# Mutating a nanobody against a Photobacterium aminopeptidase

Target, an aminopeptidase from Photobacterium (possibly one domain of it): MDYDFSQTEINIEQGTLVVTPPLFEFDNFTVVAKVLLQRLDATLIDQEPSADLQQWLIDFEGCQLLLKAEYYTASMWLELLTLNDIESLIFIQQLLSHY

Starting nanobody, numbered sequentially like the target: EVQLVESGGGVVQPGGSLRLSCAASGFTIKDHSMYWYRQAAGIERELIASILRSGSLSYVKSVKGRFTISRDNSENTMYLQMNSLRAEDTGLYYCAKRRGYSSSDYYESGRGGVYWGQGTLVTVSS

Every structure, and every gain, loss or tie in binding, was computed rather than measured.

## Y to D at position 59, R to K at position 98

All told, this variant was predicted to bind far more weakly than the starting nanobody. In CDR3, R98 had formed a salt bridge with target E61, hydrogen-bonded to target S88 and rested against target F91, while Y59 in CDR2 only grazed target H98. The variant could not be placed reliably. Lysine keeps the charge, but may have lacked arginine's reach and broad hydrogen-bonding group.

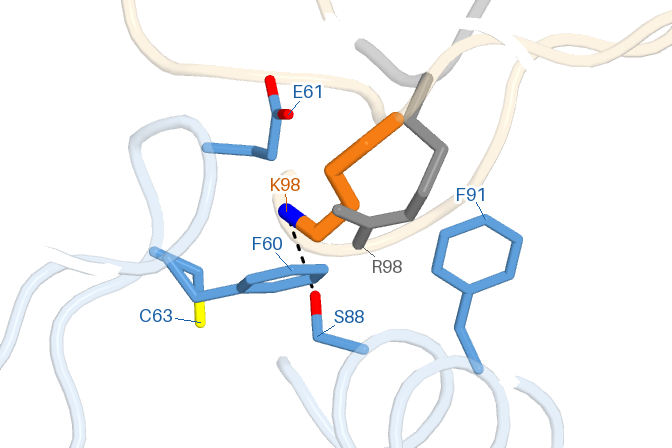
R to K at position 98, with the old side chain gray, the new one orange and target F60, E61, S88 and F91 blue. These views use one predicted model apiece and draw its polar contacts as dashes; a bond that most other predictions lack is treated as absent in the text.

## L to E at position 52, S to L at position 58, Y to H at position 59

Of the two, the starting nanobody and this CDR2 variant, the former was by far the better predicted binder. L52 had lain against target D41, and S58 against target H98 and Y99. No dependable complex emerged, perhaps partly because glutamate brought a negative charge close to target D41.

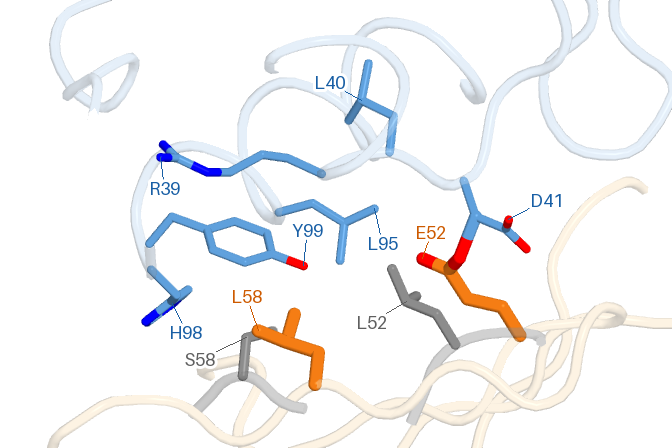
L to E at position 52 and S to L at position 58, with target D41, H98 and Y99.

## L to I at position 52, R to D at position 98

These mutations were predicted to be highly detrimental relative to the start. The binding geometry was uncertain. Isoleucine was a conservative change, whereas aspartate reversed the charge that had paired with target E61, making it the likelier culprit.

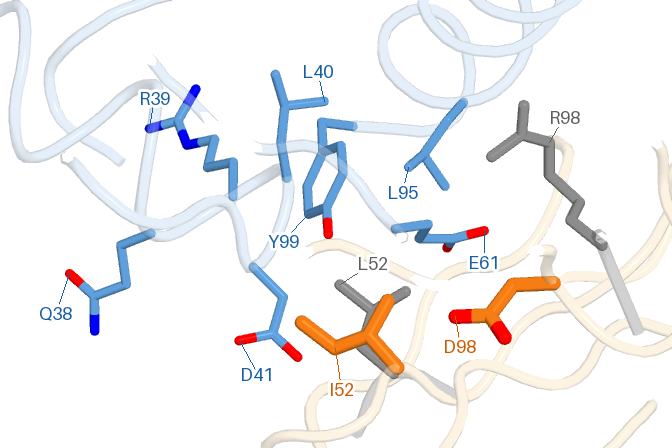
L to I at position 52 and R to D at position 98, overlaid on the earlier pose, with target D41 and E61.

## Y to R at position 35, L to R at position 52, S to N at position 54

Overall, this variant's computed binding was much weaker than the start's. Y35 in CDR1 had hydrogen-bonded to target E61 and leaned on target F91, and the S54 backbone had bonded to target D41. Although arginines might seem suited to these acidic neighbours, no convincing fit was found.

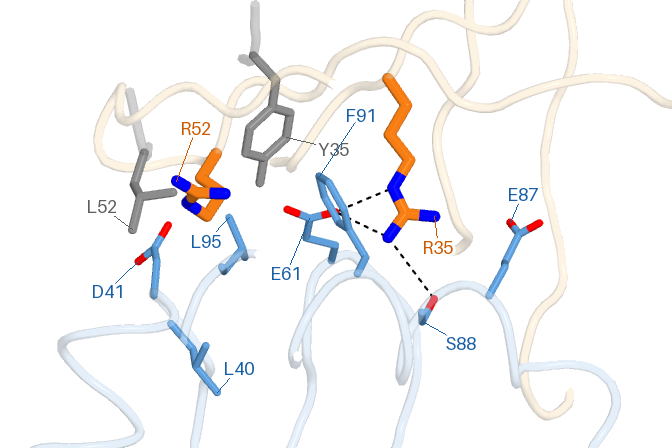
Y to R at position 35 and L to R at position 52, with target D41, E61 and F91.

## R to K at position 53, Y to K at position 101, G to N at position 112

Between the start and this variant, the better predicted binder was the variant, which became the best design so far. In CDR2, K53 kept a backbone hydrogen bond to target D41 but lost arginine's other contacts there, including the salt bridge. In CDR3, Y101 had touched target G62 and C63 and hydrogen-bonded to target D85, whereas K101 only brushed target E61 and G62. Position 112 made no lasting contact either way. These losses did not explain the gain, though added positive charge may have suited the acidic surroundings.

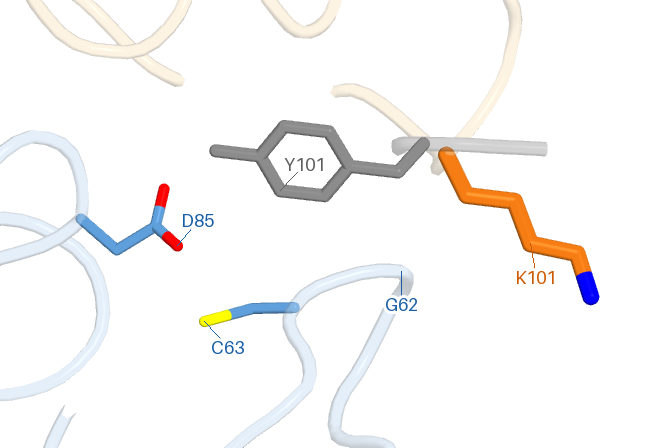
Y to K at position 101, with target G62, C63 and D85.

## Y to M at position 59, R to F at position 98

Relative to the best design so far, this pair was expected to harm binding severely. Its contacts could not be established, but phenylalanine cannot replace arginine's bonds to target E61 and S88.

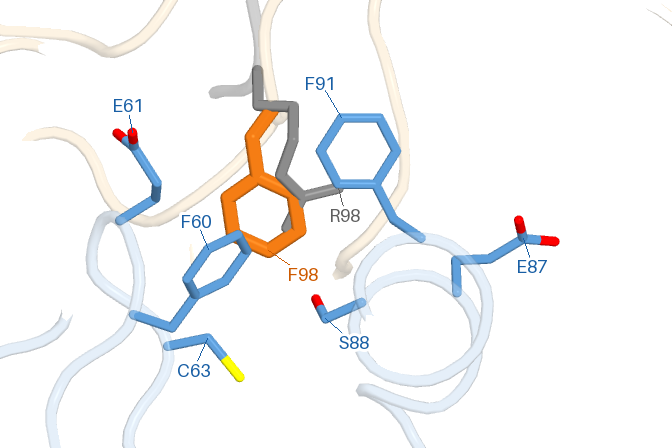
R to F at position 98, with target E61, S88 and F91.

## S to R at position 33, Y to R at position 35, Y to N at position 59

This variant was modelled as binding far more weakly than the best design so far. S33 in CDR1 had lightly touched target D41 and E61. No clear placement emerged; two long arginines may have crowded the space that held serine and tyrosine.

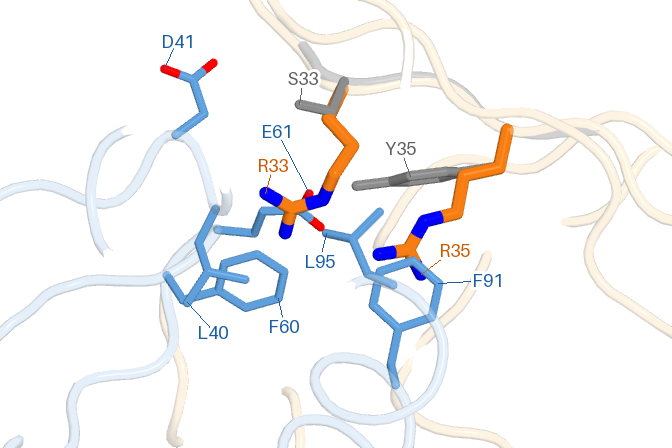
S to R at position 33 and Y to R at position 35, overlaid on the earlier pose, with target D41, E61 and F91.

## S to I at position 58, R to W at position 98

Of this variant and the best design so far, predictions strongly preferred the latter. Isoleucine added bulk where serine had met target H98 and Y99, and tryptophan removed the charge facing target E61. Without a trustworthy structure, either remained a plausible cause.

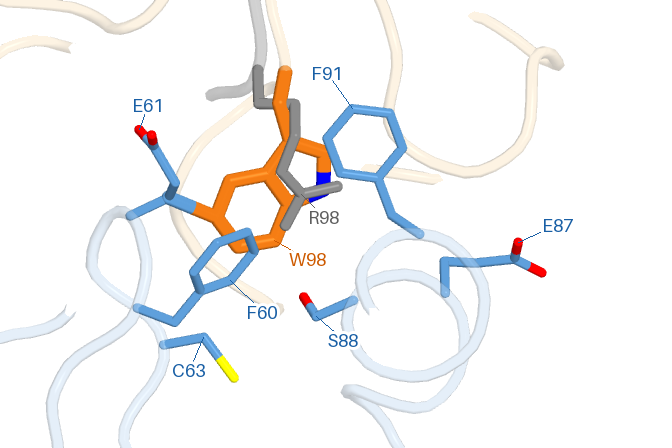
R to W at position 98, with target E61, S88 and F91.

## S to V at position 56, R to F at position 98, G to R at position 100

These mutations were computed to be very damaging to the best design so far. S56 in CDR2 had skimmed target Y99, and G100 in CDR3 target E61 and G62. The new interface was unresolved, though losing the R98 salt bridge was again a possible reason.

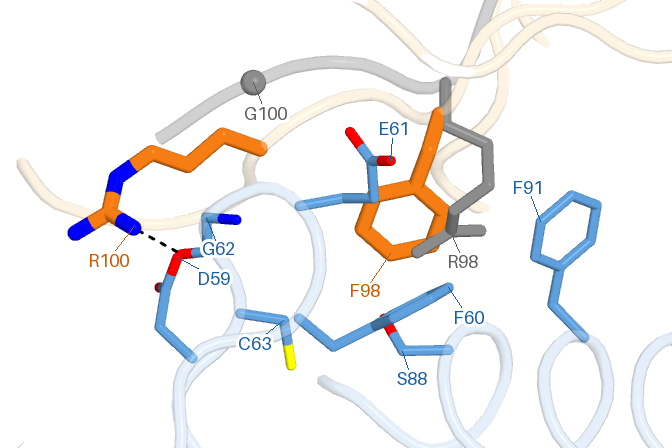
R to F at position 98 and G to R at position 100, with target D59, E61 and F91.

## Y to W at position 35, R to H at position 98

On balance, this variant was predicted to bind more weakly than the best design so far. W35 still lay against target E61 and F91, and H98 kept a hydrogen bond to target S88, but both positions lost their bonds to target E61. Binder K64 also lost its bond to the backbone of target H98. New hydrogen bonds from S33 to target E61 and S58 to target H98, plus Y37 touching target F91, may have softened the loss.

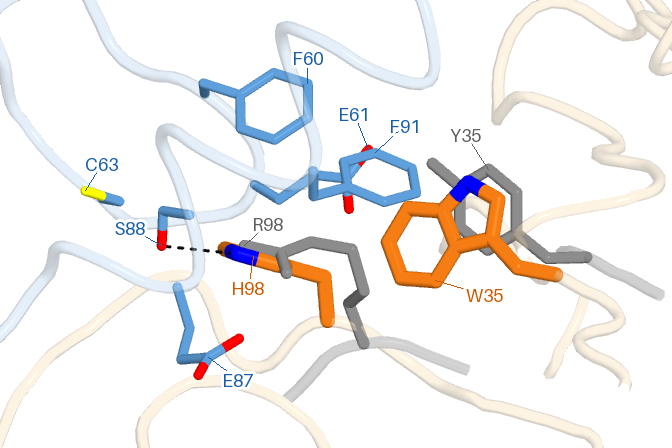
Y to W at position 35 and R to H at position 98, with target F60, E61, S88 and F91.

## I to F at position 29, L to I at position 52

The better predicted binder, by a wide margin, was the best design so far. Position 29 in CDR1 made no stable contact before or after, and I52 still touched target D41. K53 traded its backbone hydrogen bond to that aspartate for a salt bridge. Such small shifts did not explain so large a drop.

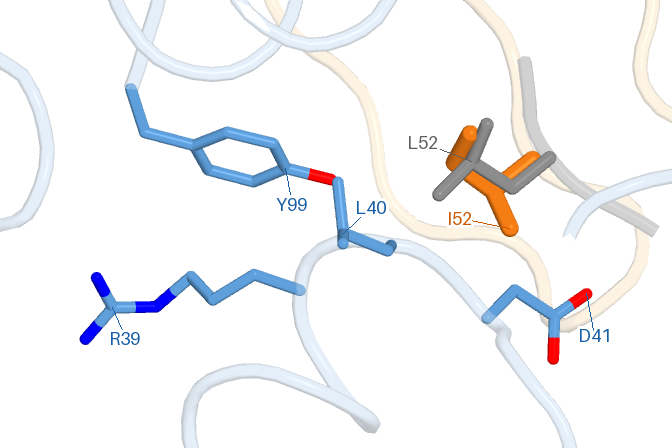
L to I at position 52, with target R39, L40, D41 and Y99.

## Y to R at position 35, R to Y at position 99

Compared with the best design so far, this pair was predicted to be strongly detrimental. R35 stayed against target F91 but formed a salt bridge with target E87 instead of bonding to target E61. Y99 in CDR3 lost arginine's faint contact with target E61. Elsewhere, R98 gained a bond to that glutamate's backbone, and S58 left target H98. A new salt bridge apparently could not offset the losses.

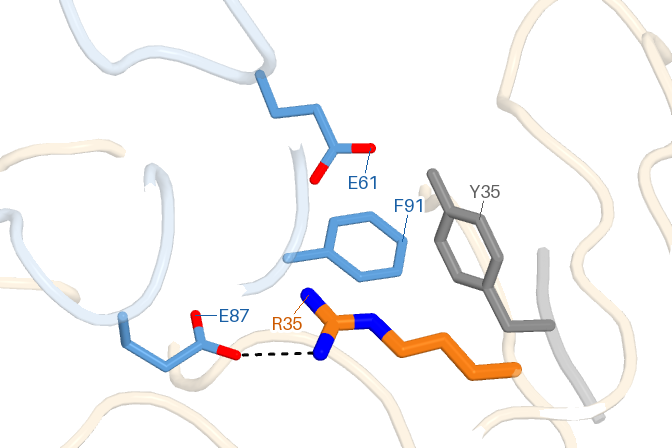
Y to R at position 35, with target E61, E87 and F91.

## Y to R at position 35, Y to E at position 59, G to Q at position 110

Altogether, this variant was expected to bind far more weakly than the best design so far. G110 in CDR3 had only grazed target E87. The complex was uncertain, but Y35 had contributed more contact than the other replaced residues, so its loss may have mattered most.

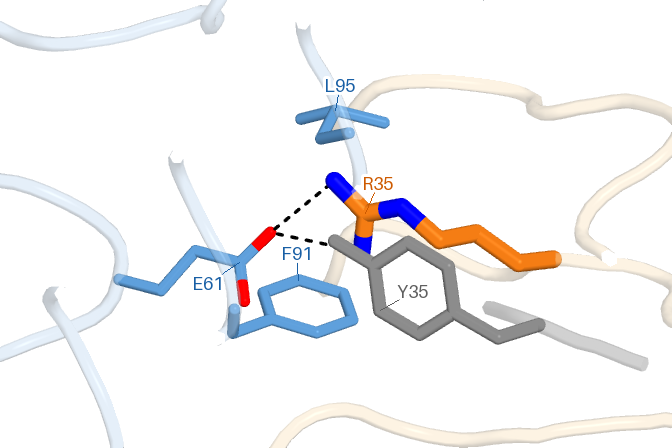
Y to R at position 35, with target E61, F91 and L95.

## S to H at position 33, L to E at position 52

Between this variant and the best design so far, computed binding heavily favored the latter. No reliable arrangement was found. Glutamate may again have repelled target D41, or histidine may have been too bulky beside target E61.

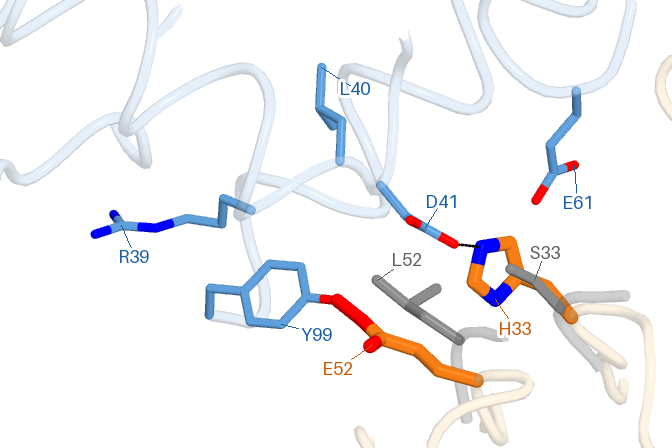
S to H at position 33 and L to E at position 52, with target L40, D41 and E61.

## S to N at position 33, S to N at position 56

These mutations were predicted to benefit binding relative to the best design so far, and both were kept. Each serine had made only glancing contact. N33 now lay against target E61 and hydrogen-bonded to it, N56 bonded to the side chain and backbone of target Q38, and L52 gained contact with target L40. Asparagine's slightly longer, polar side chain probably spanned gaps that serine could not.

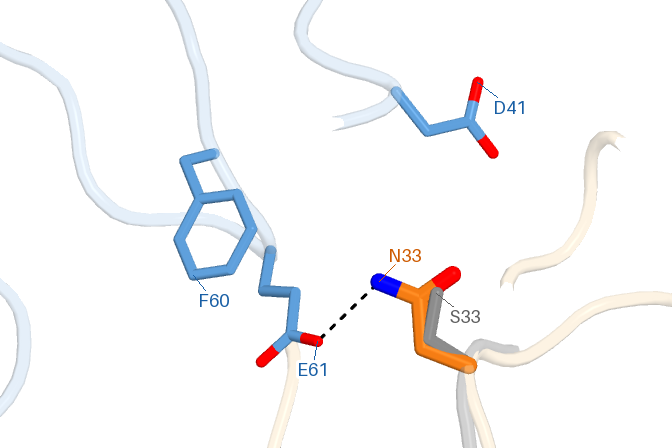
S to N at position 33, with target D41, F60 and E61.

## S to Q at position 50, S to N at position 54

This CDR2 variant was computed to bind much more weakly than the new best design so far. S50 had brushed target L95, and S54 had bonded to target D41 through its backbone. Larger side chains may not have fitted, though no dependable structure could show this.

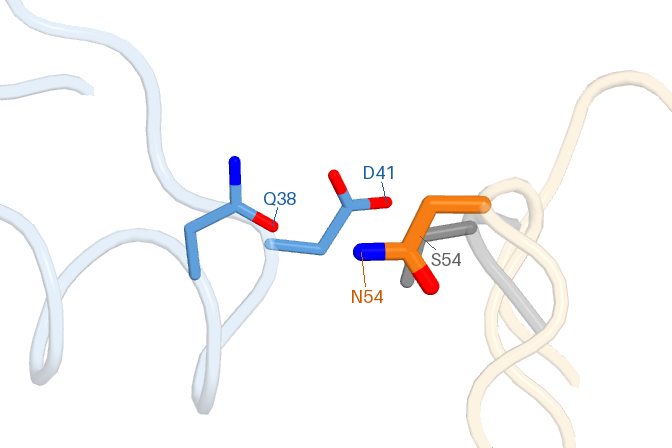
S to N at position 54, with target Q38 and D41.

## K to H at position 53, R to F at position 98

Of the two designs, the best so far was much the stronger predicted binder. K53 had bonded to target D41 through its backbone, which histidine could in principle also do. The variant's placement was unclear, but losing the salt bridge from R98 to target E61 seemed the likelier cause.

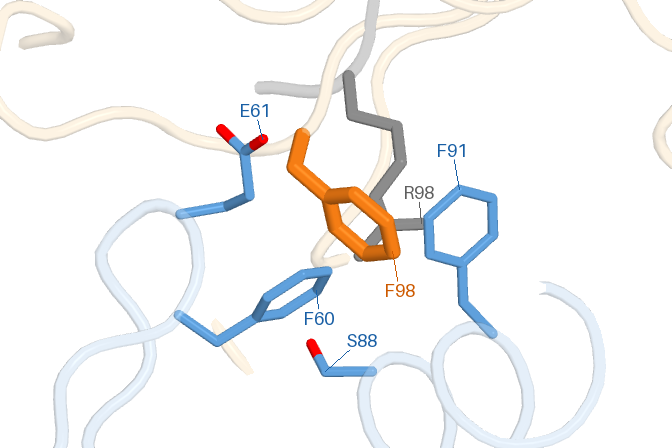
R to F at position 98, with target F60, E61, S88 and F91.

## R to A at position 99, G to R at position 100

This pair was expected to improve on the best design so far, and was carried forward. Position 99 only skimmed target E61 with either residue. Unlike glycine, R100 formed a salt bridge with target D59 and lay along target E61 and G62. The backbones of K101 and target E61 also gained a hydrogen bond, although N33 sat less snugly against that glutamate and R98 lost its bond to target S88. Moving arginine one place along CDR3 apparently gave its charge a partner.

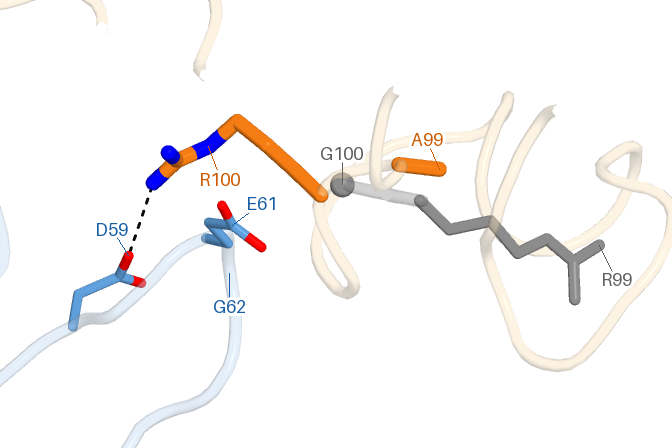
R to A at position 99 and G to R at position 100, with target D59, E61 and G62.

## I to F at position 29, D to T at position 31, Y to T at position 106

All told, this variant was predicted to bind about as well as the best design so far, and was not adopted. None of these CDR1 and CDR3 positions steadily touched the target before or after. N33 and R98 regained their lost contacts, while R100 let go of target D59 and G62 and K101 lost its backbone bond, changes that may have cancelled out. Tolerance of F29 here suggested that I52 caused the earlier drop when the two were paired.

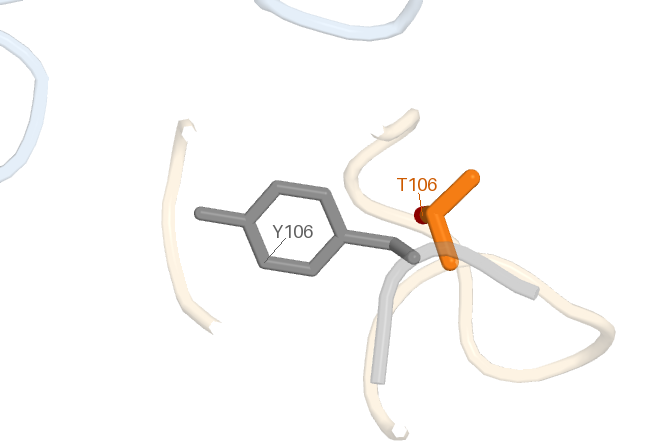
Y to T at position 106, with no target residue near enough to draw.

## The final design and what the target favors

Best design overall: EVQLVESGGGVVQPGGSLRLSCAASGFTIKDHNMYWYRQAAGIERELIASILKSGNLSYVKSVKGRFTISRDNSENTMYLQMNSLRAEDTGLYYCAKRARKSSSDYYESGRNGVYWGQGTLVTVSS

It carried S to N at positions 33 and 56, R to K at position 53, R to A at position 99, G to R at position 100, Y to K at position 101 and G to N at position 112. It was predicted to bind far better than the start, with a confidently modelled interface. The mutations arrived in groups, so none earned individual credit.

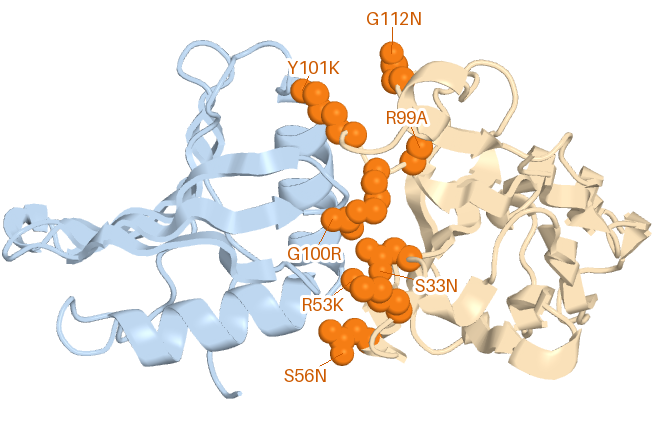
The final complex, with the target pale blue, the binder pale orange and mutated side chains as orange spheres.

The predictions favored hydrogen-bond donors and well-placed positive charges around the target's acidic loop residues. Target E61 was central, engaged by N33, Y35, R98 and the K101 backbone. R100 paired with target D59, and the final model also showed salt bridges from K53 to target D41 and K101 to target D85. L52 rested against target L40 and D41, and the small S54 hydrogen-bonded to the latter.

Along the target's helices, the models favored aromatic and hydrophobic contact, with Y35 and framework L47 against target F91, and L47 and V60 against target H98. S58 fitted beside target H98 and Y99, while N56, K64 and the Y59 backbone supplied hydrogen bonds to the target's backbone.

The predictions argued against replacing Y35, L52 or R98, even with similar residues. Variants altering S54, S58 or Y59 also always fared worse, though all these changes came alongside others. Extra positive charge alone was not enough: every variant with arginine at position 33, 35 or 52 was predicted to bind far more weakly.